# Editing a minibinder against a bacterial glyoxalase-family protein

The starting design is a 76-residue minibinder, and its target is a bacterial glyoxalase/fosfomycin resistance/dioxygenase domain-containing protein.

Target sequence: MEQVLAVRPFVPAKDFEVSKRFYQALGFRISLENAEIAAMKLGGFGFILQNYYVEEWAGNFMMQLMVRDLDAWWRDTDPDKLAADFGTRPARAPAMQPWGLRVGYIVDPSGVLWHVAEAAF

Starting design: SPEIVLYENEEGDRATVRPDDEEGPGHYIVTVSFKRFTSTFKVPAEDDAELADDLAFIKDWGFARLAQLAAEAEAQ

Modelled complex:
């Protein structure tokens, strides 16, 4: 029996309502919210989006999303359109990295960097 | 709408749940309170396991937040 049931970072939001819409477009749904936090869920995983922002902390904040089929996920999500719609920094399309994983990169509206990596079989 | 008490202690902490009538089945509104302070959450959990997880989060974060607000009010 696993002792640890979840690990959830509290992810900053410069504009809470904008960030909620961004993550919903990325495929997350909100399972609980009020004016100060939103629990963002995708599959069996999640994080807490918080209506709190410190530029220095957000600017070096990174998250990883591991997916089974990165090309399919990238096509279905369309991160270039997401970046254009939300005015974020451009997404970087999937490419093989020196450490043996294919990775694409997405930046959220608050400067949080997401590594979207394909799981190795 | 009818509220059900989920938790109450002698320290004055209280949590209630009611249906979110605007959203329909499976959607809840959970309110935590301490003294004059409240925090209200919309909870559209997809199943019972997620609902339990959401309630545990609300108990942890919500009451801590109310304690913070109460302390800030005393400092004024």

The binder's fourth strand runs alongside the target stretch from Ser31 to Asn34. Its helix lies across the target's sheet, setting acidic side chains near target Arg8, Arg29 and Lys41, and aromatic ones against target Phe10, Leu32, Ile37 and Ile48.

All structures and binding effects here are computed, and none is measured. Each candidate is one edit to the working design, the best version so far.

## Arg65Ile

Is predicted binding preserved, improved, or reduced following Arg65Ile?

Sharply reduced, so the edit is dropped. Arg65, on the binder's helix, rests against target Glu36 and forms a salt bridge with it. Isoleucine cannot pair with that charge and only grazes target Arg8 and Ile48. The whole binder shifts, and its Glu46 loses hold of target Arg29.

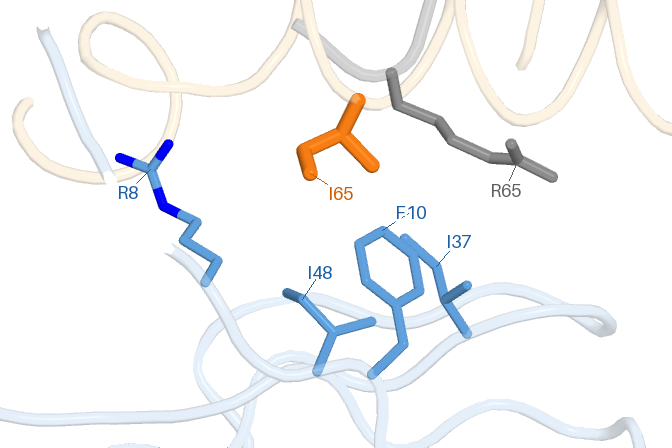
Arg65Ile near target Arg8, Phe10, Ile37 and Ile48, with the old binder overlaid on the new pose, the old side chain gray, the new one orange and target residues blue. Throughout, dashed lines are the polar contacts of just the one model drawn; the discussion ignores those that don't recur across predictions.

## Thr40Leu

Should I expect Thr40Leu to boost binding?

Yes, a boost is predicted, and Leu40 enters the working design. The contacts do not explain it: threonine and leucine at this binder strand position both merely brush target Glu33 and Asn34.

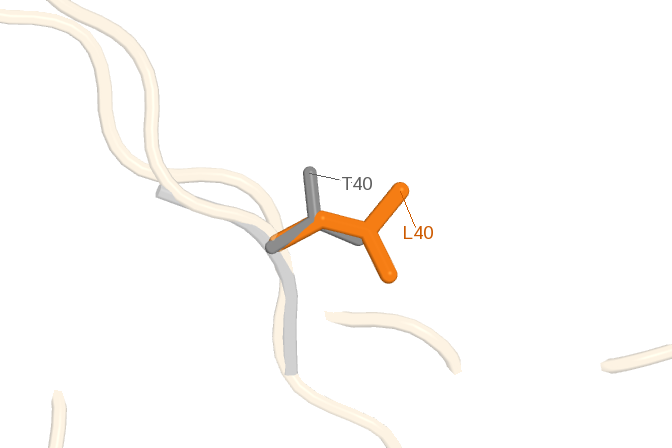
Thr40Leu, with no target residue near enough to draw.

## Lys42Arg

Does the Lys42Arg candidate gain or lose predicted affinity?

Neither; it is about the same, and Lys42 stays. This binder strand residue hydrogen-bonds to target Glu33 backbone to backbone, which arginine does too.

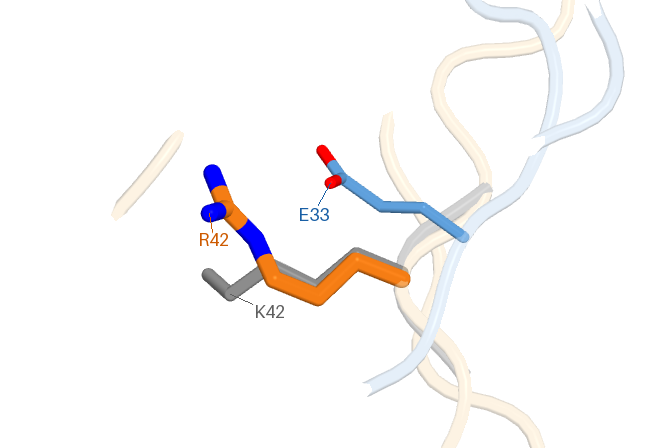
Lys42Arg beside target Glu33.

## Glu50Ala

What happens to modelled binding if we go with Glu50Ala?

It gets much weaker, and the edit is discarded. Glu50, on the binder's helix, forms a salt bridge with target Arg29 and leans on target Ser31. Alanine, short and uncharged, scarcely reaches Arg29, and binder Val43 also slips off target Leu32.

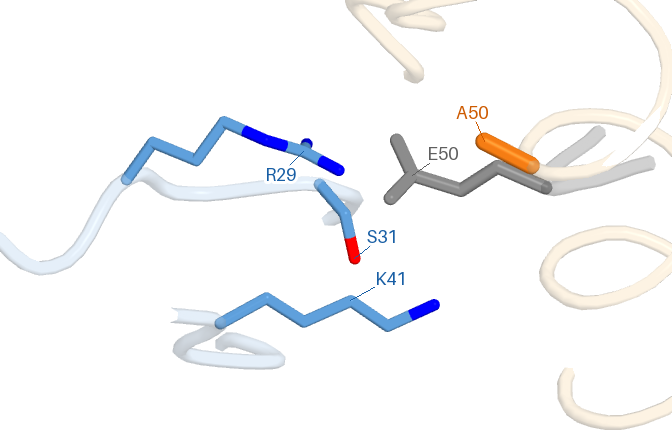
Glu50Ala with target Arg29, Ser31 and Lys41.

## Asp54Ile

Does Asp54Ile preserve, improve, or reduce predicted binding?

It reduces it greatly and is not kept. Asp54, on the binder's helix, hydrogen-bonds to target Ser31, pairs with target Lys41, and touches Ser31 and Leu32. Isoleucine can form neither polar link, a likely cause, but the candidate's placement is too uncertain to read new contacts from it.

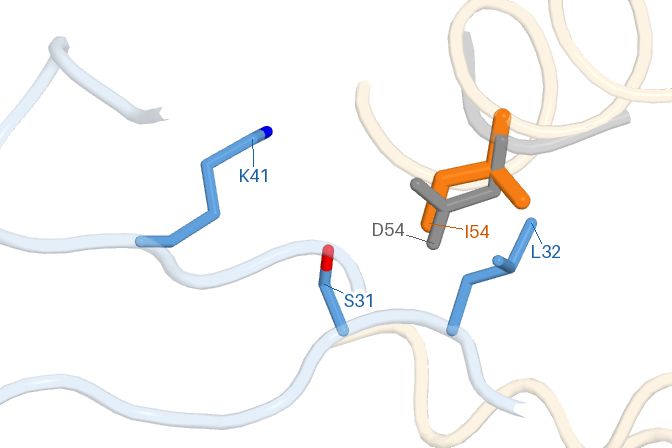
Asp54Ile with target Ser31, Leu32 and Lys41.

## Phe41His

Should I expect tighter binding from Phe41His?

No, expect a steep decline, so Phe41 remains. From the binder's strand, its ring lies against target Asn34 and Ile37. Histidine keeps touching Asn34 and hydrogen-bonds to it, but leaves Ile37. Binder Ser39 loses its own bond to Asn34, and binder Phe57 parts from Ile37. A polar ring seems a poor substitute beside this hydrophobic patch.

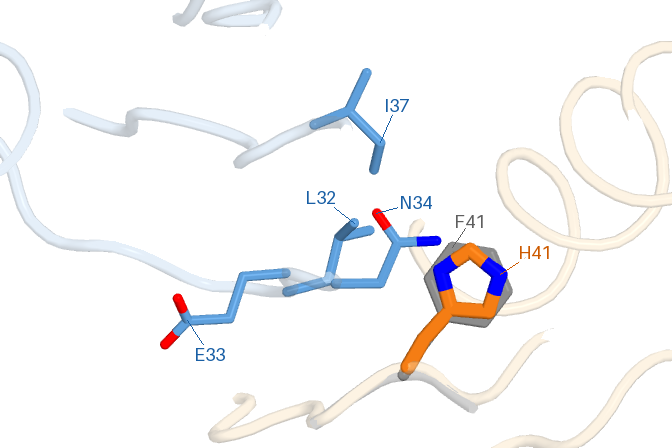
Phe41His with target Leu32, Glu33, Asn34 and Ile37.

## Leu40Lys

Is the Leu40Lys candidate predicted to gain or lose affinity?

Neither; it is essentially unchanged, and Leu40 is retained. Lysine skims target Glu33 and Asn34 just as leucine does. Since a charged side chain serves about as well, leucine's earlier gain probably does not come from hydrophobic contact with the target.

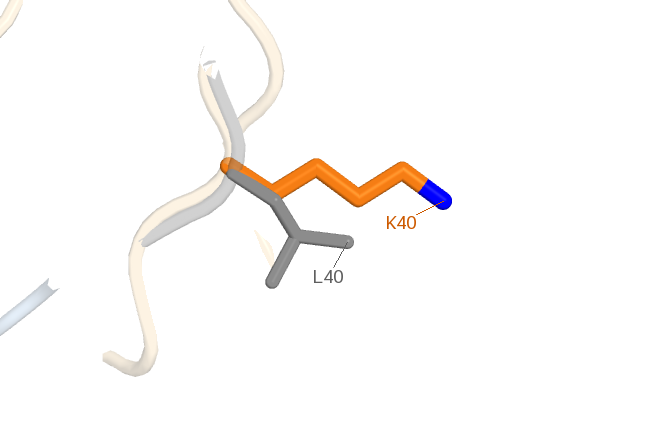
Leu40Lys, with no target residue within drawing range.

## Glu50Gln

What does Glu50Gln do to computed binding?

It weakens it severely, so Glu50 stays. Glutamine still rests on target Ser31, but the salt bridge to target Arg29 becomes a hydrogen bond, and binder Asp54 loses its pairing with target Lys41. With both alanine and the similarly sized glutamine faring badly, the negative charge appears to be what matters.

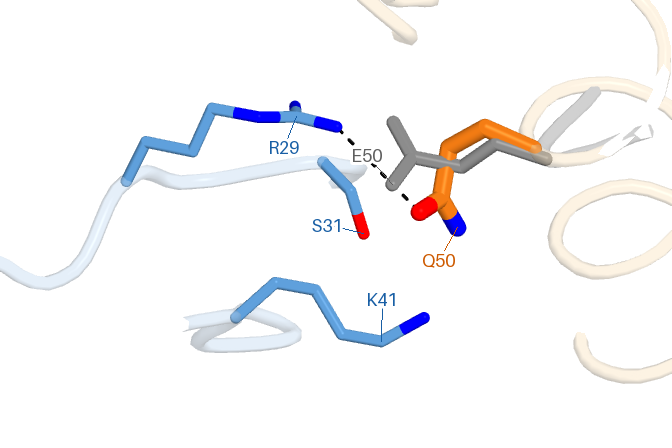
Glu50Gln with target Arg29, Ser31 and Lys41.

## Asp54Val

Is modelled binding preserved, improved, or reduced after Asp54Val?

Heavily reduced, and the edit is set aside. Valine still sits against target Ser31 and Leu32, but the hydrogen bond to Ser31 and the salt bridge to target Lys41 are gone. Together with the isoleucine result, this suggests that nonpolar contact cannot replace aspartate's polar bonds.

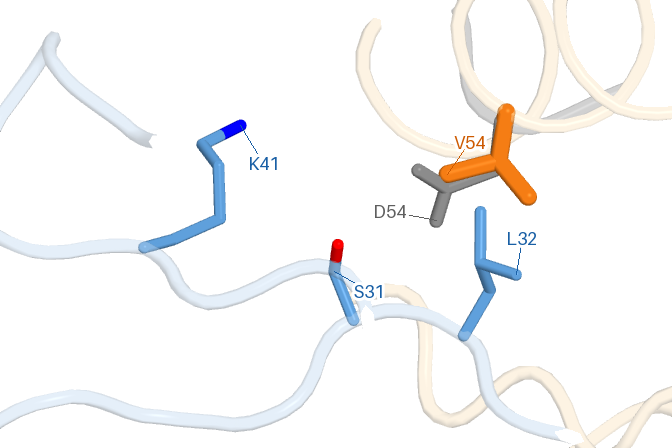
Asp54Val with target Ser31, Leu32 and Lys41.

## Pro44Thr

Should I expect Pro44Thr to strengthen binding?

Yes, a gain is predicted, and Thr44 joins Leu40 in the working design. Pro44, on the binder's strand, simply rests on target Ser31, whereas threonine makes a backbone-to-backbone hydrogen bond with it. Proline has no amide hydrogen to donate, so replacing it plausibly extends the strand pairing. The gain comes even though binder Val43 loses contact with target Leu32, and binder Glu50 and Asp54 no longer press against Ser31.

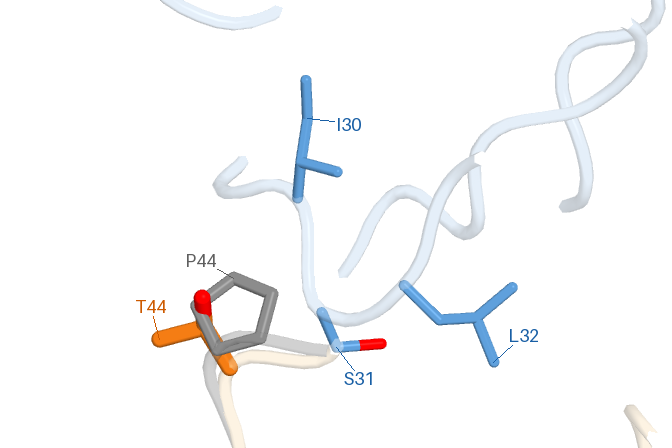
Pro44Thr alongside target Ile30, Ser31 and Leu32.

## Arg65Glu

Does predicted affinity rise or fall with Arg65Glu?

It falls a long way, and Arg65 is kept. Glutamate gives up the salt bridge and packing with target Glu36 and hydrogen-bonds to target Asn34 instead. Binder Trp61 also comes away from Glu36. Like charges may repel here, but since neutral isoleucine also fares badly, losing arginine's pairing is the likelier shared cause.

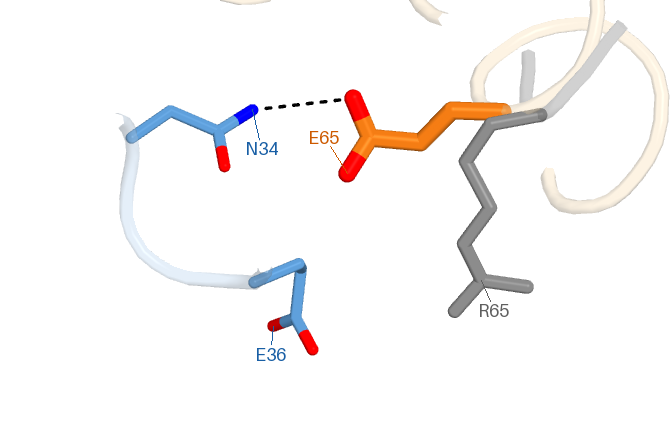
Arg65Glu near target Asn34 and Glu36.

## Glu46Leu

What happens to predicted binding with Glu46Leu?

Nothing really; it is roughly unchanged, and Glu46 stays. This binder loop residue lies against target Arg29 and forms a salt bridge with it, and leucine keeps only the packing. The bridge may be dispensable because binder Glu50 already pairs with that arginine.

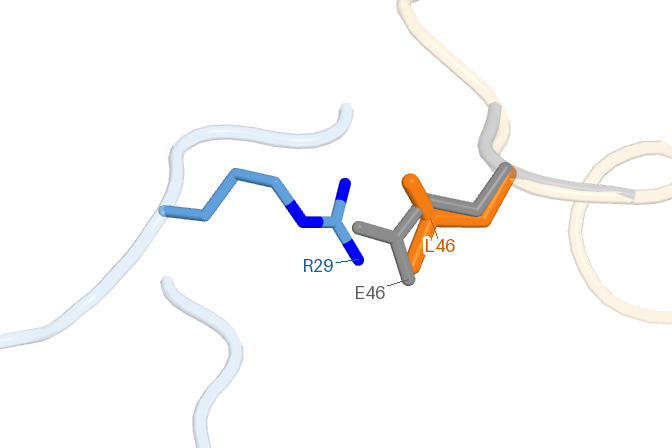
Glu46Leu beside target Arg29.

## Leu69Lys

Is computed binding preserved, improved, or reduced following Leu69Lys?

Preserved, and the working design stands. Leu69, on the binder's helix, has no lasting contact with the target. Lysine reaches target Glu36 for a salt bridge, while binder Ser39 loses its hydrogen bond to target Asn34. These changes may cancel, or Glu36 may gain little from a partner beyond binder Arg65.

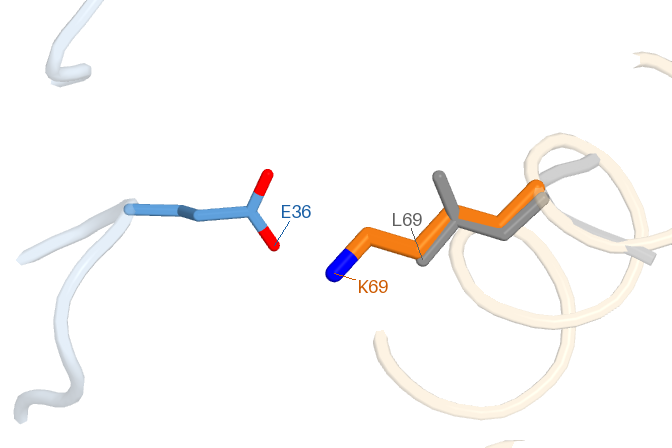
Leu69Lys near target Glu36.

## Lys42Arg with Thr44 in place

Should I expect Lys42Arg to boost binding now that the binder carries Thr44?

No, expect no real change, and Lys42 again stays. Both residues make the same backbone hydrogen bond with target Glu33, so the choice between these basic side chains seems unimportant.

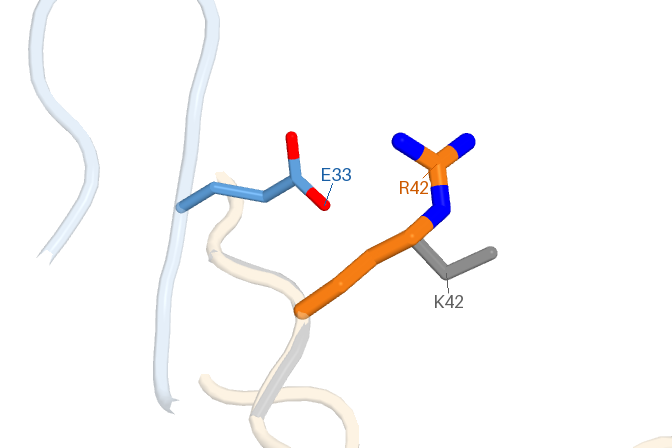
Lys42Arg next to target Glu33.

## Phe57Ser

Does the Phe57Ser candidate gain or lose modelled affinity?

It loses affinity and is not carried forward. Phe57 reaches from the binder's helix into the patch formed by target Phe10, Leu32, Ile37 and Ile48. Small, polar serine makes only glancing contact with target Arg8 and Leu32, presumably leaving the patch poorly covered. Binder Phe41 settles onto Leu32 and binder Asp53 pairs with target Lys41, without making up the loss.

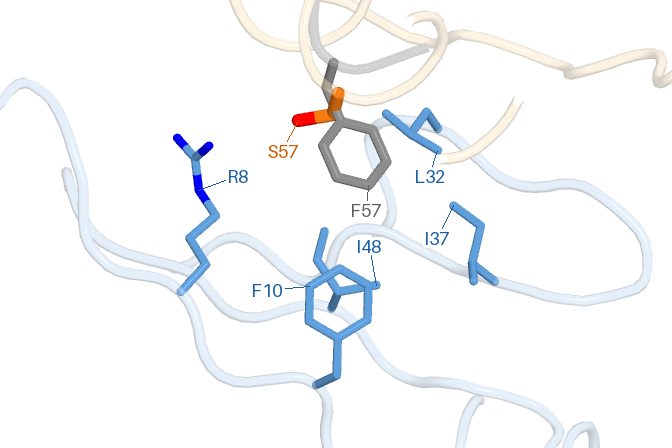
Phe57Ser with target Arg8, Phe10, Leu32, Ile37 and Ile48.

## Glu23Lys

What happens to computed binding if we go with Glu23Lys?

It stays about level, and Glu23 is left in place. Neither side chain at this binder loop position keeps in touch with the target, which probably explains why reversing the charge matters so little.

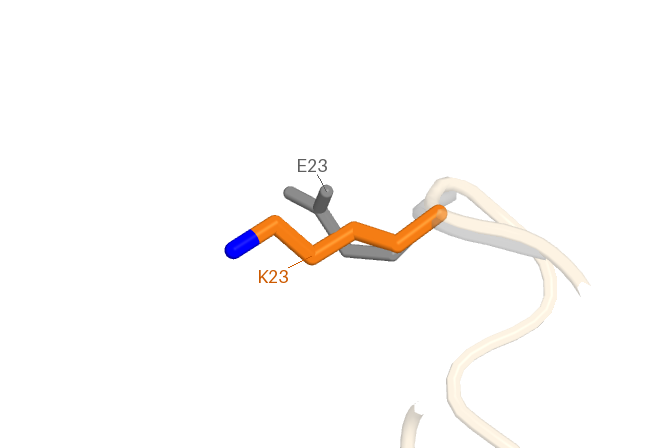
Glu23Lys, with no target residue close enough to show.

## Ile58Trp

Is predicted binding preserved, improved, or reduced by Ile58Trp?

Greatly reduced, so Ile58 remains. From the binder's helix, isoleucine contacts target Leu32, while tryptophan also reaches target Ile37, Ala39 and Ile48. However, binder Asp53 loses its salt bridge to target Arg8, and binder Asp54 loses both its hydrogen bond to target Ser31 and its contact with Leu32. The bulky ring may wedge the helix out of position.

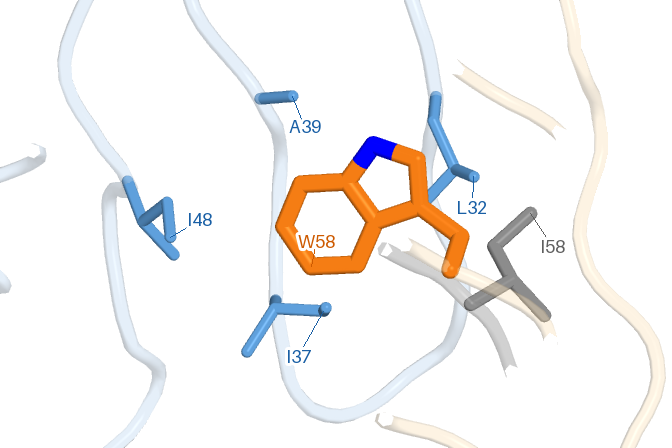
Ile58Trp with target Leu32, Ile37, Ala39 and Ile48.

## What this target wants from a binder

The best design carries Thr40Leu and Pro44Thr. It is predicted to bind far better than the starting design, with a confidently modelled interface.

Final design: SPEIVLYENEEGDRATVRPDDEEGPGHYIVTVSFKRFTSLFKVTAEDDAELADDLAFIKDWGFARLAQLAAEAEAQ

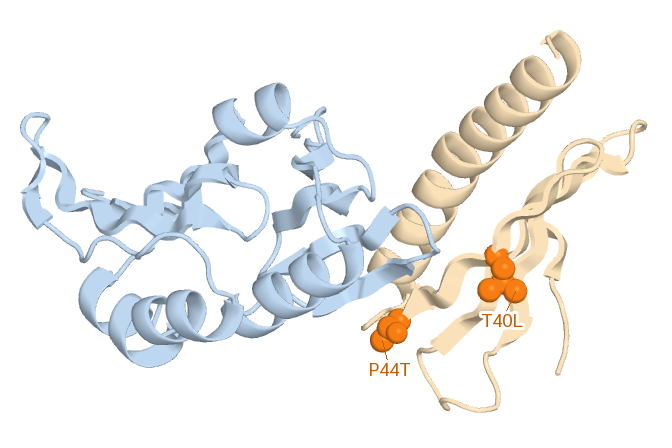
The whole final complex, with the target pale blue, the binder pale orange and the side chains that differ from the start as orange spheres.

The predictions favor a binder strand that pairs backbone to backbone with the target, position 42 with Glu33 and position 44 with Ser31, and threonine beats proline at 44. Leucine or lysine suits binder position 40, for reasons the contacts leave open.

They also favor hydrophobic cover for target Phe10, Leu32, Ile37 and Ile48, supplied by binder Phe41, Phe57, Ile58 and the untested Trp61. Around that patch, they favor matched charges: binder Glu50 with target Arg29 and Lys41, binder Asp54 with target Lys41 and a hydrogen bond to Ser31, and binder Arg65 with target Glu36.

The edits to avoid, on these predictions, are those that remove the charge at binder position 50, 54 or 65, put a polar residue at 41 or 57, or add tryptophan's bulk at 58. Binder positions 23, 42, 46 and 69 tolerate the substitutions tried, so an extra salt bridge or broader packing is no guarantee of a better design.